# Replacements in a minibinder against a Leptospira anti-anti-sigma factor

The surface covered by the binder is a patch of helices and an adjoining loop, mixing hydrophobic and polar side chains, on an anti-anti-sigma factor from an unclassified Leptospira. Nobody has measured binding here: every structure and outcome comes from a structure prediction model.

Target sequence, possibly a single domain: MLVEFIQENDHLLISIMDDIMMDNSREFYIEFERIFVDERVSVKTLSLNFGEVRFMDSSGIGAIIKCTNKVKEEGINIIVFNLNKTLYSVFRLSGLQNILETLELDTFRERFPEFKPYLSKYND

Starting binder: SDFLFATFERIKEEVMREAKNSPDAVRMFAEKVRAVEELSEAEKKWAIDLFKEIIKYFGGELDANN

The two are predicted to dock like this:
């Protein structure tokens, strides 16, 4: 499975478990769409955890753009966190920062402490 | 790389201001990126491929801005 998810109240956290590349970007999109469609009842915030993602090619970026555009059309707030430096720059260059909020891991954990138990692998 | 990303952003801004439509934007972006001798062939391919994806999803706004 390329994604794992947990919902607390009206906040859905999706963790991306591998790089998103040409060879798996379609599978990622399908897994994402199914989880979101099935779980989106009463979802007001979606957070995407990129902590396991080291790299994405253009196909991976395209999949993220496609997924986040659909979520934004539903009026759902989108947060992305745990980006490495390269991915942060690519998100900014892609214009994704115009439709989603990017947070550092520590800022995310402070703002949404209900998710701390699921993010313990990133503890110091 | 800071140079690659800065170059990408500069060229993208120029192209989005000047291009008539999405195919023109892709052609123009590719021409401008290929002319930057300081970029490797891998960096040029990466930039062009990324811009193609950007235009695929966001290019419809070009006509609205012109």
């Amino acid at each position: 499975m390329l994604v794992e998810f947990i919902q607390e109240n009206d906040h859905l956290l999706i963790s991306i478990m591998d790089d998103i590349m040409m060879d798996n970007s379609r599978e990622f999109y399908i897994e994402f769409e199914r989880i979101f469609v099935d779980e989106r009842v009463s979802v007001k915030t979606l957070s995407l955890n990129f902590g396991e993602v080291r790299f994405m090619d253009s196909s991976g970026i395209g999949a993220i753009i496609k997924c986040t555009n659909k979520v934004k059309e539903e009026g759902i707030n989108i947060i992305v966190f745990n980006l490495n430096k390269t991915l942060y720059s690519v998100f900014r260059l892609s214009g994704l920062q115009n439709i989603l909020e990017t947070l550092e891991l520590d800022t995310f954990r402070e703002r949404f402490p209900e998710f701390k138990p699921y993010l313990s692998k990133y503890n110091d | 790389s800071d140079f690659l990303f800065a170059t990408f952003e500069r060229i993208k801004e120029e192209v989005m201001r000047e291009a008539k439509n999405s195919p023109d934007a892709v052609r123009m972006f590719a021409e401008k990126v290929r002319a930057v001798e300081e970029l490797s062939e891998a960096e040029k391919k990466w930039a062009i491929d990324l811009f193609k994806e950007i235009i695929k999803y966001f290019g419809g706004e070009l006509d609205a801005n012109n």

The 66-residue binder faces the target with its first and third helices. Each mutant is built on and compared with the template, the best design so far. Replacements always refer to the binder.

## E53W

Q: What does E53W do in the third helix?

A: The model finds this mutant less likely to bind. Glu53 lies against target Ser58 and Gly62; tryptophan keeps the Gly62 contact and hydrogen-bonds to the Ser58 backbone. Its large ring may fit poorly so close to the target helix.

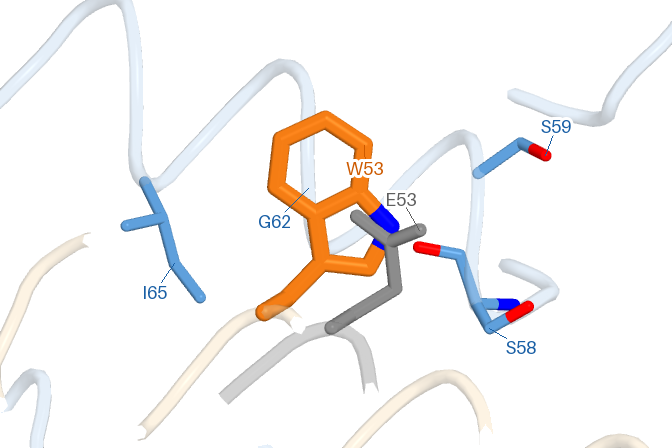
E53W near target Ser58 and Gly62, with the old side chain gray, the new one orange and target residues blue. Throughout, dashed lines are the polar contacts of just the one model drawn; the text follows the consensus of the predictions, so the two can differ.

## E53N

Q: How does E53N compare?

A: It is about as likely to bind as the template, by the model. Asparagine leaves target Gly62 but touches Ser58 and hydrogen-bonds to its backbone, while binder Trp46 gains contacts with target Met56 and Asp57. These additions bring no clear benefit, and the template stays.

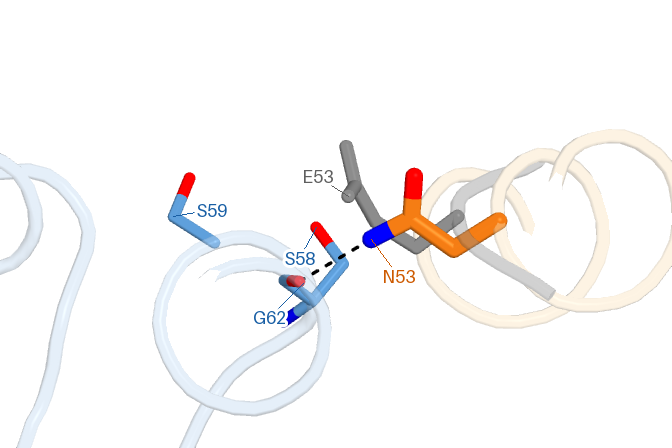
E53N beside target Ser58, Ser59 and Gly62.

## E9K

Q: What follows from E9K, a charge reversal in the first helix?

A: The predicted chance of binding hardly moves, so Glu9 stays. Lysine loses the salt bridge to target Arg92 and only grazes Leu93, suggesting that this charge pair contributes little.

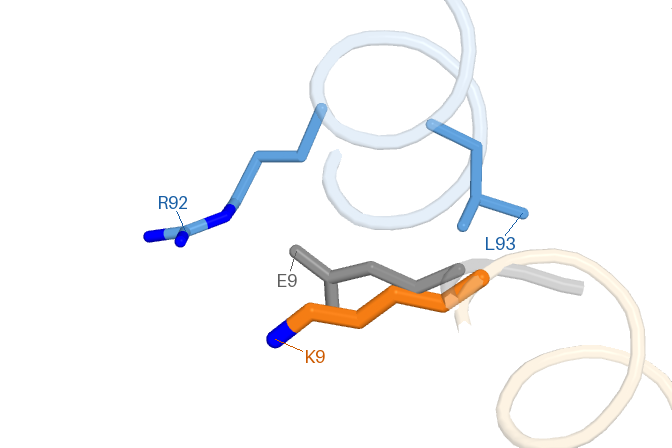
E9K with target Arg92 and Leu93.

## F5L

Q: How does F5L fare in the same helix?

A: The model rates it about level with the template, which is kept. Phe5 spans target Ser89, Val90 and Leu93, whereas leucine holds only Leu93. That hydrophobic contact may suffice here.

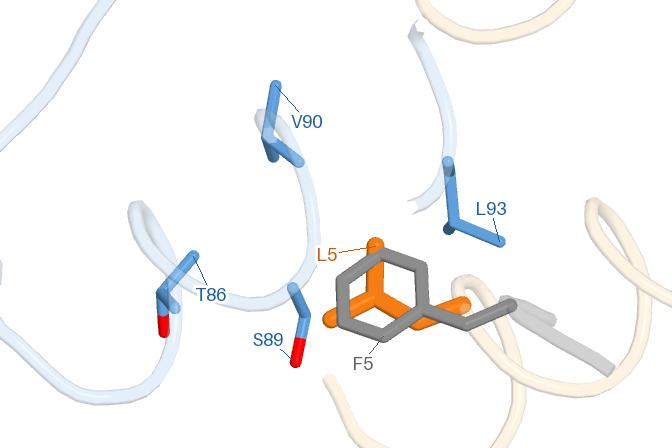
F5L facing target Thr86, Ser89, Val90 and Leu93.

## E53V

Q: What about E53V?

A: By the model, this mutant is more likely to bind, and it becomes the template. Valine rests on target Ser58 and gives up Gly62. Considering tryptophan and asparagine too, a compact nonpolar group seems to suit this spot better than a hydrogen-bond donor.

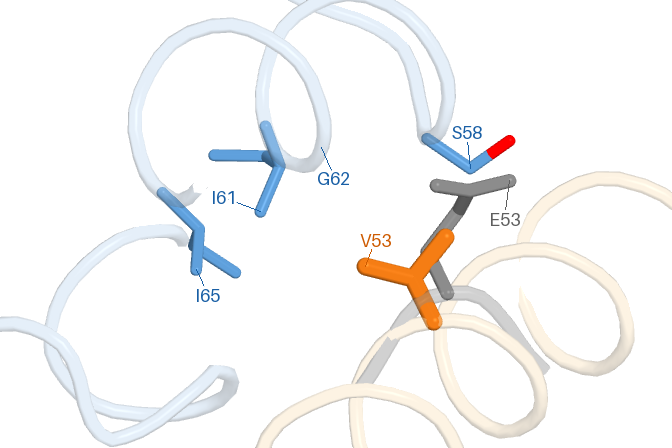
E53V near target Ser58, Ile61 and Gly62.

## L50K

Q: What happens with L50K in the third helix?

A: Binding becomes much less likely, and the model cannot place the binder reliably. Leu50 sits against target Ile61, so lysine probably forces a charge into a hydrophobic contact.

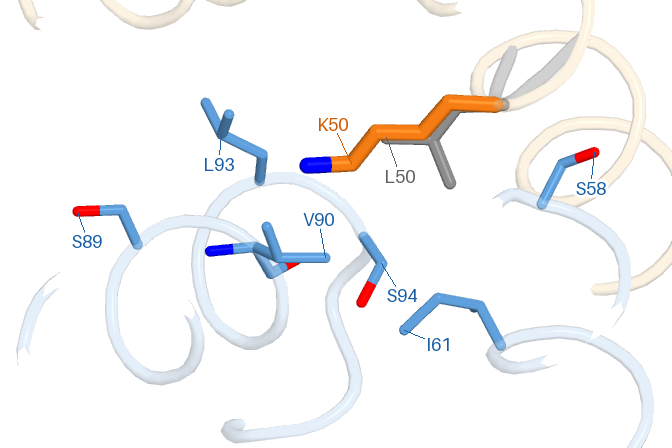
L50K laid onto the template's pose, near target Ile61, Val90 and Leu93.

## D2H/D49L/V53Y/F58D

Q: How does D2H/D49L/V53Y/F58D turn out?

A: It is far less likely to bind, by the model, and its position is uncertain. F58D puts a charge where binder Phe58 meets target Ile65 and Ile99, and V53Y adds bulk by target Ser58. Either could hurt, but the four replacements cannot be separated.

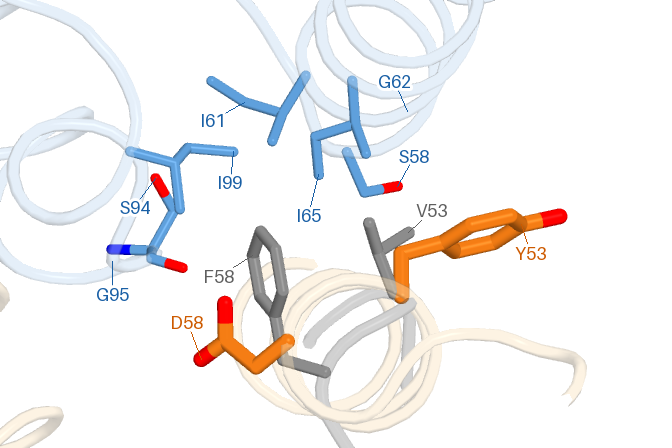
V53Y and F58D laid onto the template's pose, near target Ser58, Ile65 and Ile99.

## F5V

Q: What is the effect of F5V?

A: The model makes binding less likely. Valine keeps target Ser89 and Leu93 but loses Thr86 and Val90. Leucine was tolerated on the earlier template with a narrower footprint, so valine's shorter reach or weaker helix preference may be the cause.

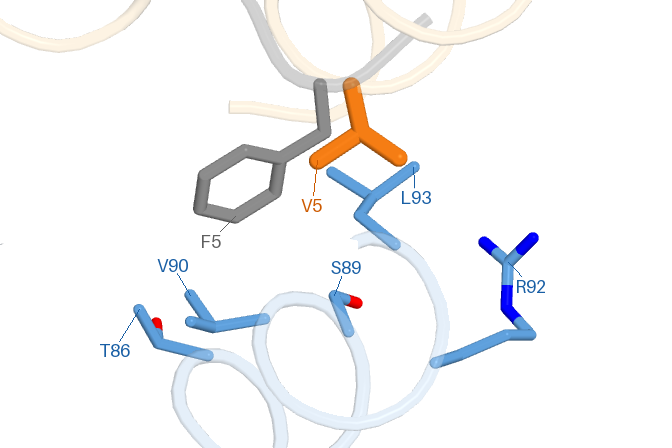
F5V with target Thr86, Ser89, Val90 and Leu93.

## F58A

Q: What does F58A do near the end of the third helix?

A: This mutant is predicted to be less likely to bind. Alanine reaches neither target Ile65 nor Ile99, probably leaving hydrophobic surface uncovered. Binder Val53 and Tyr57 gain contacts, but Phe5 slips from target Val90 and Trp46 from target Phe55.

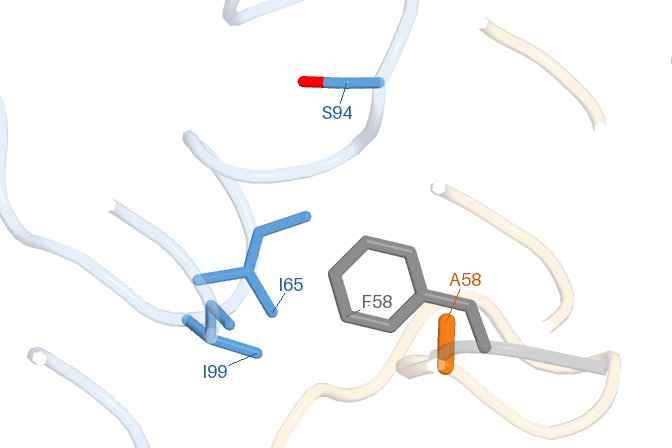
F58A opposite target Ile65, Ser94 and Ile99.

## F5L/E9I/L50M/Y57R

Q: What comes of F5L/E9I/L50M/Y57R?

A: The modelled likelihood of binding drops sharply. Binder Met50 spreads over target Asp57, Ser58 and Ile61, and Arg57 keeps target Ile65. However, binder Leu5 and Ile9 only brush the target, and Phe58 loses Ile65. Looser packing may be responsible, though no single replacement can be blamed.

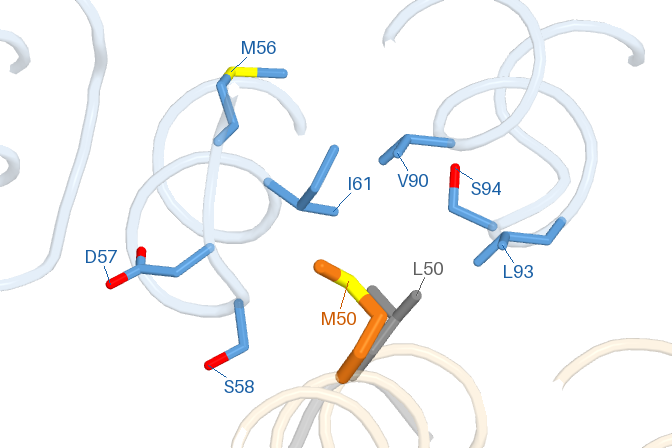
L50M among target Asp57, Ser58 and Ile61.

## D2E/K12W/D49Q/I54M

Q: And D2E/K12W/D49Q/I54M?

A: The model judges it much less likely to bind and finds no dependable arrangement. In the template, Ile54 rests on target Ser94, while the other three positions make little or no contact. Methionine there, or tryptophan near target Leu93, might disturb the fit.

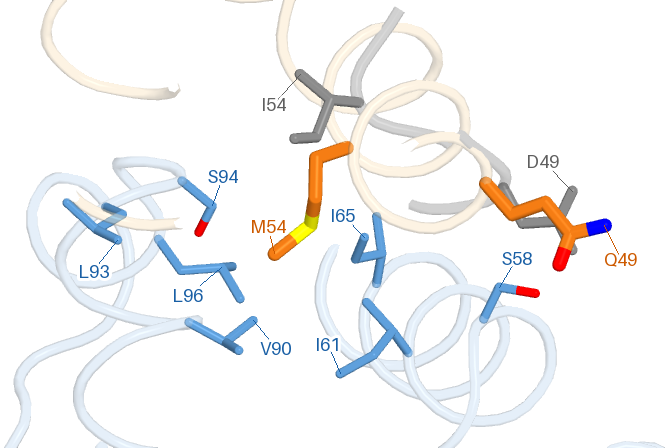
I54M and D49Q near target Ser58, Ile61 and Ser94.

## S1L

Q: What does S1L do at the binder's N-terminus?

A: It makes binding more likely, by the model, and is carried forward. Serine has no lasting contact, whereas leucine reaches target Thr86, plausibly extending the nonpolar packing. Binder Trp46 also gains a hydrogen bond to the backbone of target Met56.

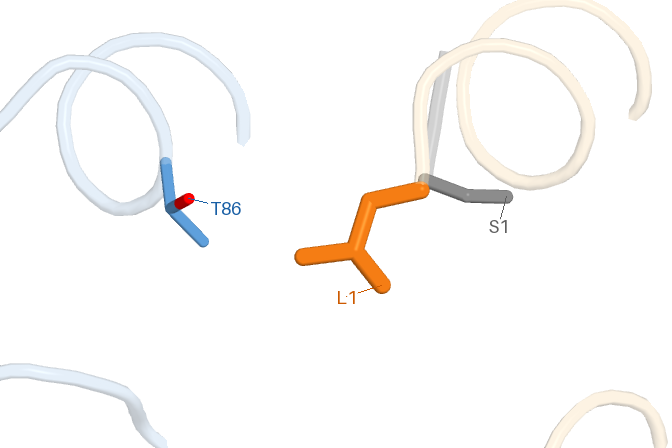
S1L beside target Thr86.

## L1A/E9D/K12R/F58L

Q: How does L1A/E9D/K12R/F58L perform?

A: Binding is far less likely in the prediction. Binder Asp9 keeps the salt bridge to target Arg92, and Arg12 hydrogen-bonds to the target's Leu93 backbone. But Ala1 loses target Thr86, Leu58 trades target Ile99 for Leu96, and Trp46 loses target Met56 and Asp57. Together, these losses apparently outweigh the new bond.

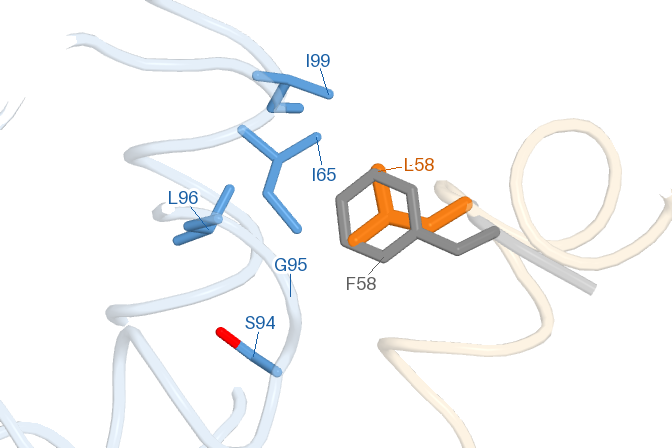
F58L with target Ile65, Leu96 and Ile99.

## F8W/E9D/W46I/Y57Q

Q: What is the result of F8W/E9D/W46I/Y57Q?

A: By the model, it is much less likely to bind, with no trustworthy placement. Three aromatic contacts change together: binder Phe8 on target Leu93, Tyr57 on target Ile65 and Lys66, and Trp46 on the target's Phe55–Asp57 loop and Val90. Isoleucine cannot donate tryptophan's hydrogen bond, one possible cause among several.

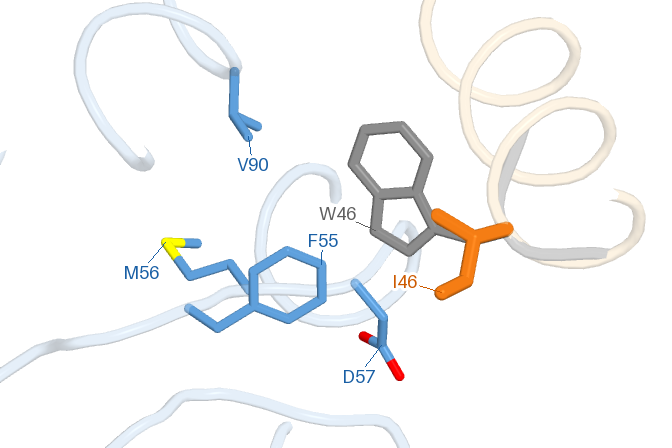
W46I laid onto the template's pose, by target Phe55, Met56, Asp57 and Val90.

## F58M

Q: How does F58M fare?

A: The predicted likelihood of binding falls steeply. Methionine keeps target Ile65 but exchanges Ile99 for Leu96. Since alanine also does worse than phenylalanine, the rigid ring probably matters, although the contacts do not explain why methionine costs so much.

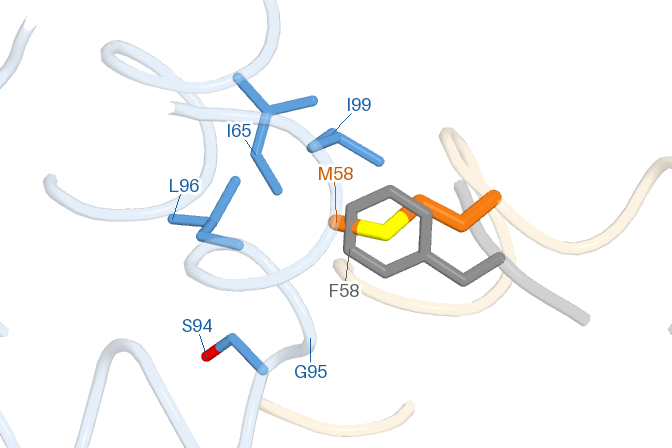
F58M near target Ile65, Leu96 and Ile99.

## D2E/E13N/P23K/D49G

Q: What happens with D2E/E13N/P23K/D49G?

A: This mutant is more likely to bind, by the model, and takes over as template. Binder positions 2, 13 and 23 stay clear of the target, and position 49 skims target Ser58 before and after. The contacts neither explain the gain nor single out a replacement.

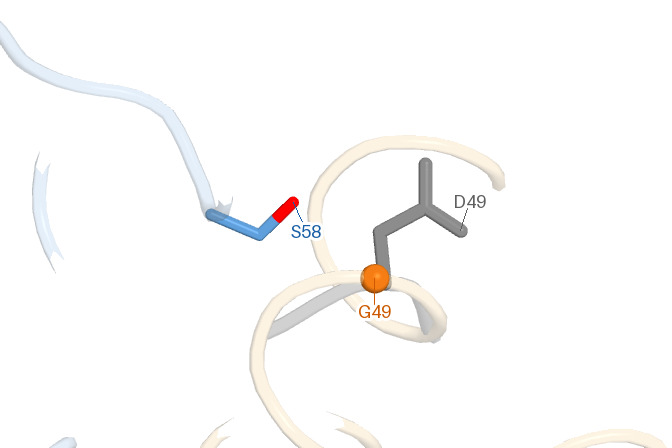
D49G near target Ser58.

## E18K

Q: What does E18K change in the first helix?

A: The model sees about the same chance of binding, and the template is retained. Neither side chain steadily touches the target, which probably explains why the reversed charge matters little.

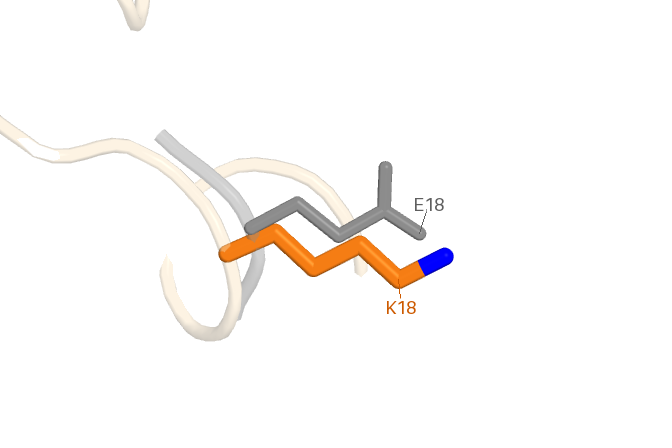
E18K, with no target residue close enough to draw.

## F8L/E9R/G49R/F58Y

Q: How does F8L/E9R/G49R/F58Y compare?

A: It is predicted to be far less likely to bind. Binder Leu8 keeps target Leu93 and Tyr58 keeps both target isoleucines, but Arg9 brings like charge close to target Arg92. Binder Trp46 also loses target Met56 and Asp57. Repulsion may contribute, though lysine at position 9 was tolerated and no replacement is isolated here.

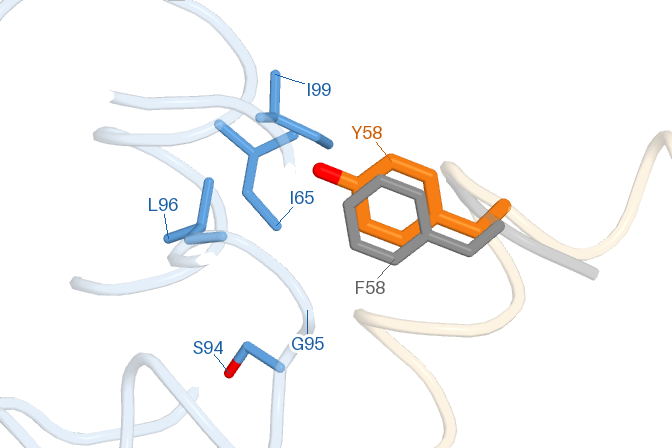
F58Y facing target Ile65, Ser94 and Ile99.

## The final design

The best design carries S1L/D2E/E13N/P23K/D49G/E53V. The model is confident in its interface and finds it far more likely to bind than the starting binder.

Final binder: LEFLFATFERIKNEVMREAKNSKDAVRMFAEKVRAVEELSEAEKKWAIGLFKVIIKYFGGELDANN

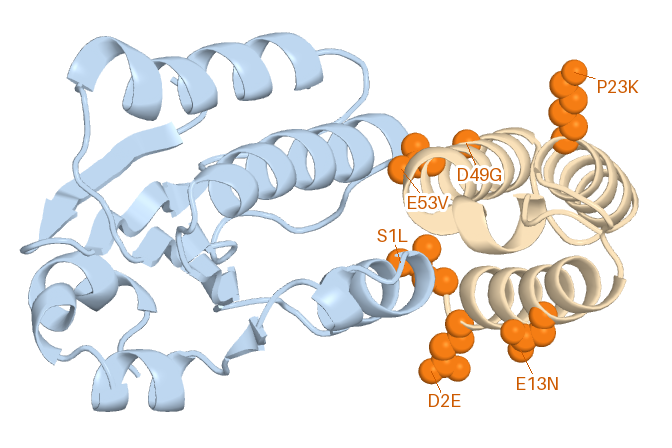
The final complex, with the target pale blue, the binder pale orange and side chains that differ from the start as orange spheres.

## What this target wants

The predictions favor a largely hydrophobic binder face. Single replacements support leucine at position 50 against target Ile61, phenylalanine at 58 against target Ile65 and Ile99, compact valine at 53 on target Ser58, and leucine at 1, which finally touches target Phe55 and Thr86. Position 5 suits phenylalanine or leucine against target Leu93.

Binder Phe8, Trp46, Ile54 and Tyr57 complete the interface, with Trp46 hydrogen-bonding to the target loop. They change only within combinations, so their individual importance is uncertain. The salt bridge from binder Glu9 to target Arg92 appears optional.

By the model, the things to avoid are lysine at 50, tryptophan at 53, valine at 5, and alanine or methionine at 58. A new hydrogen bond seems a poor substitute for well-fitted nonpolar packing.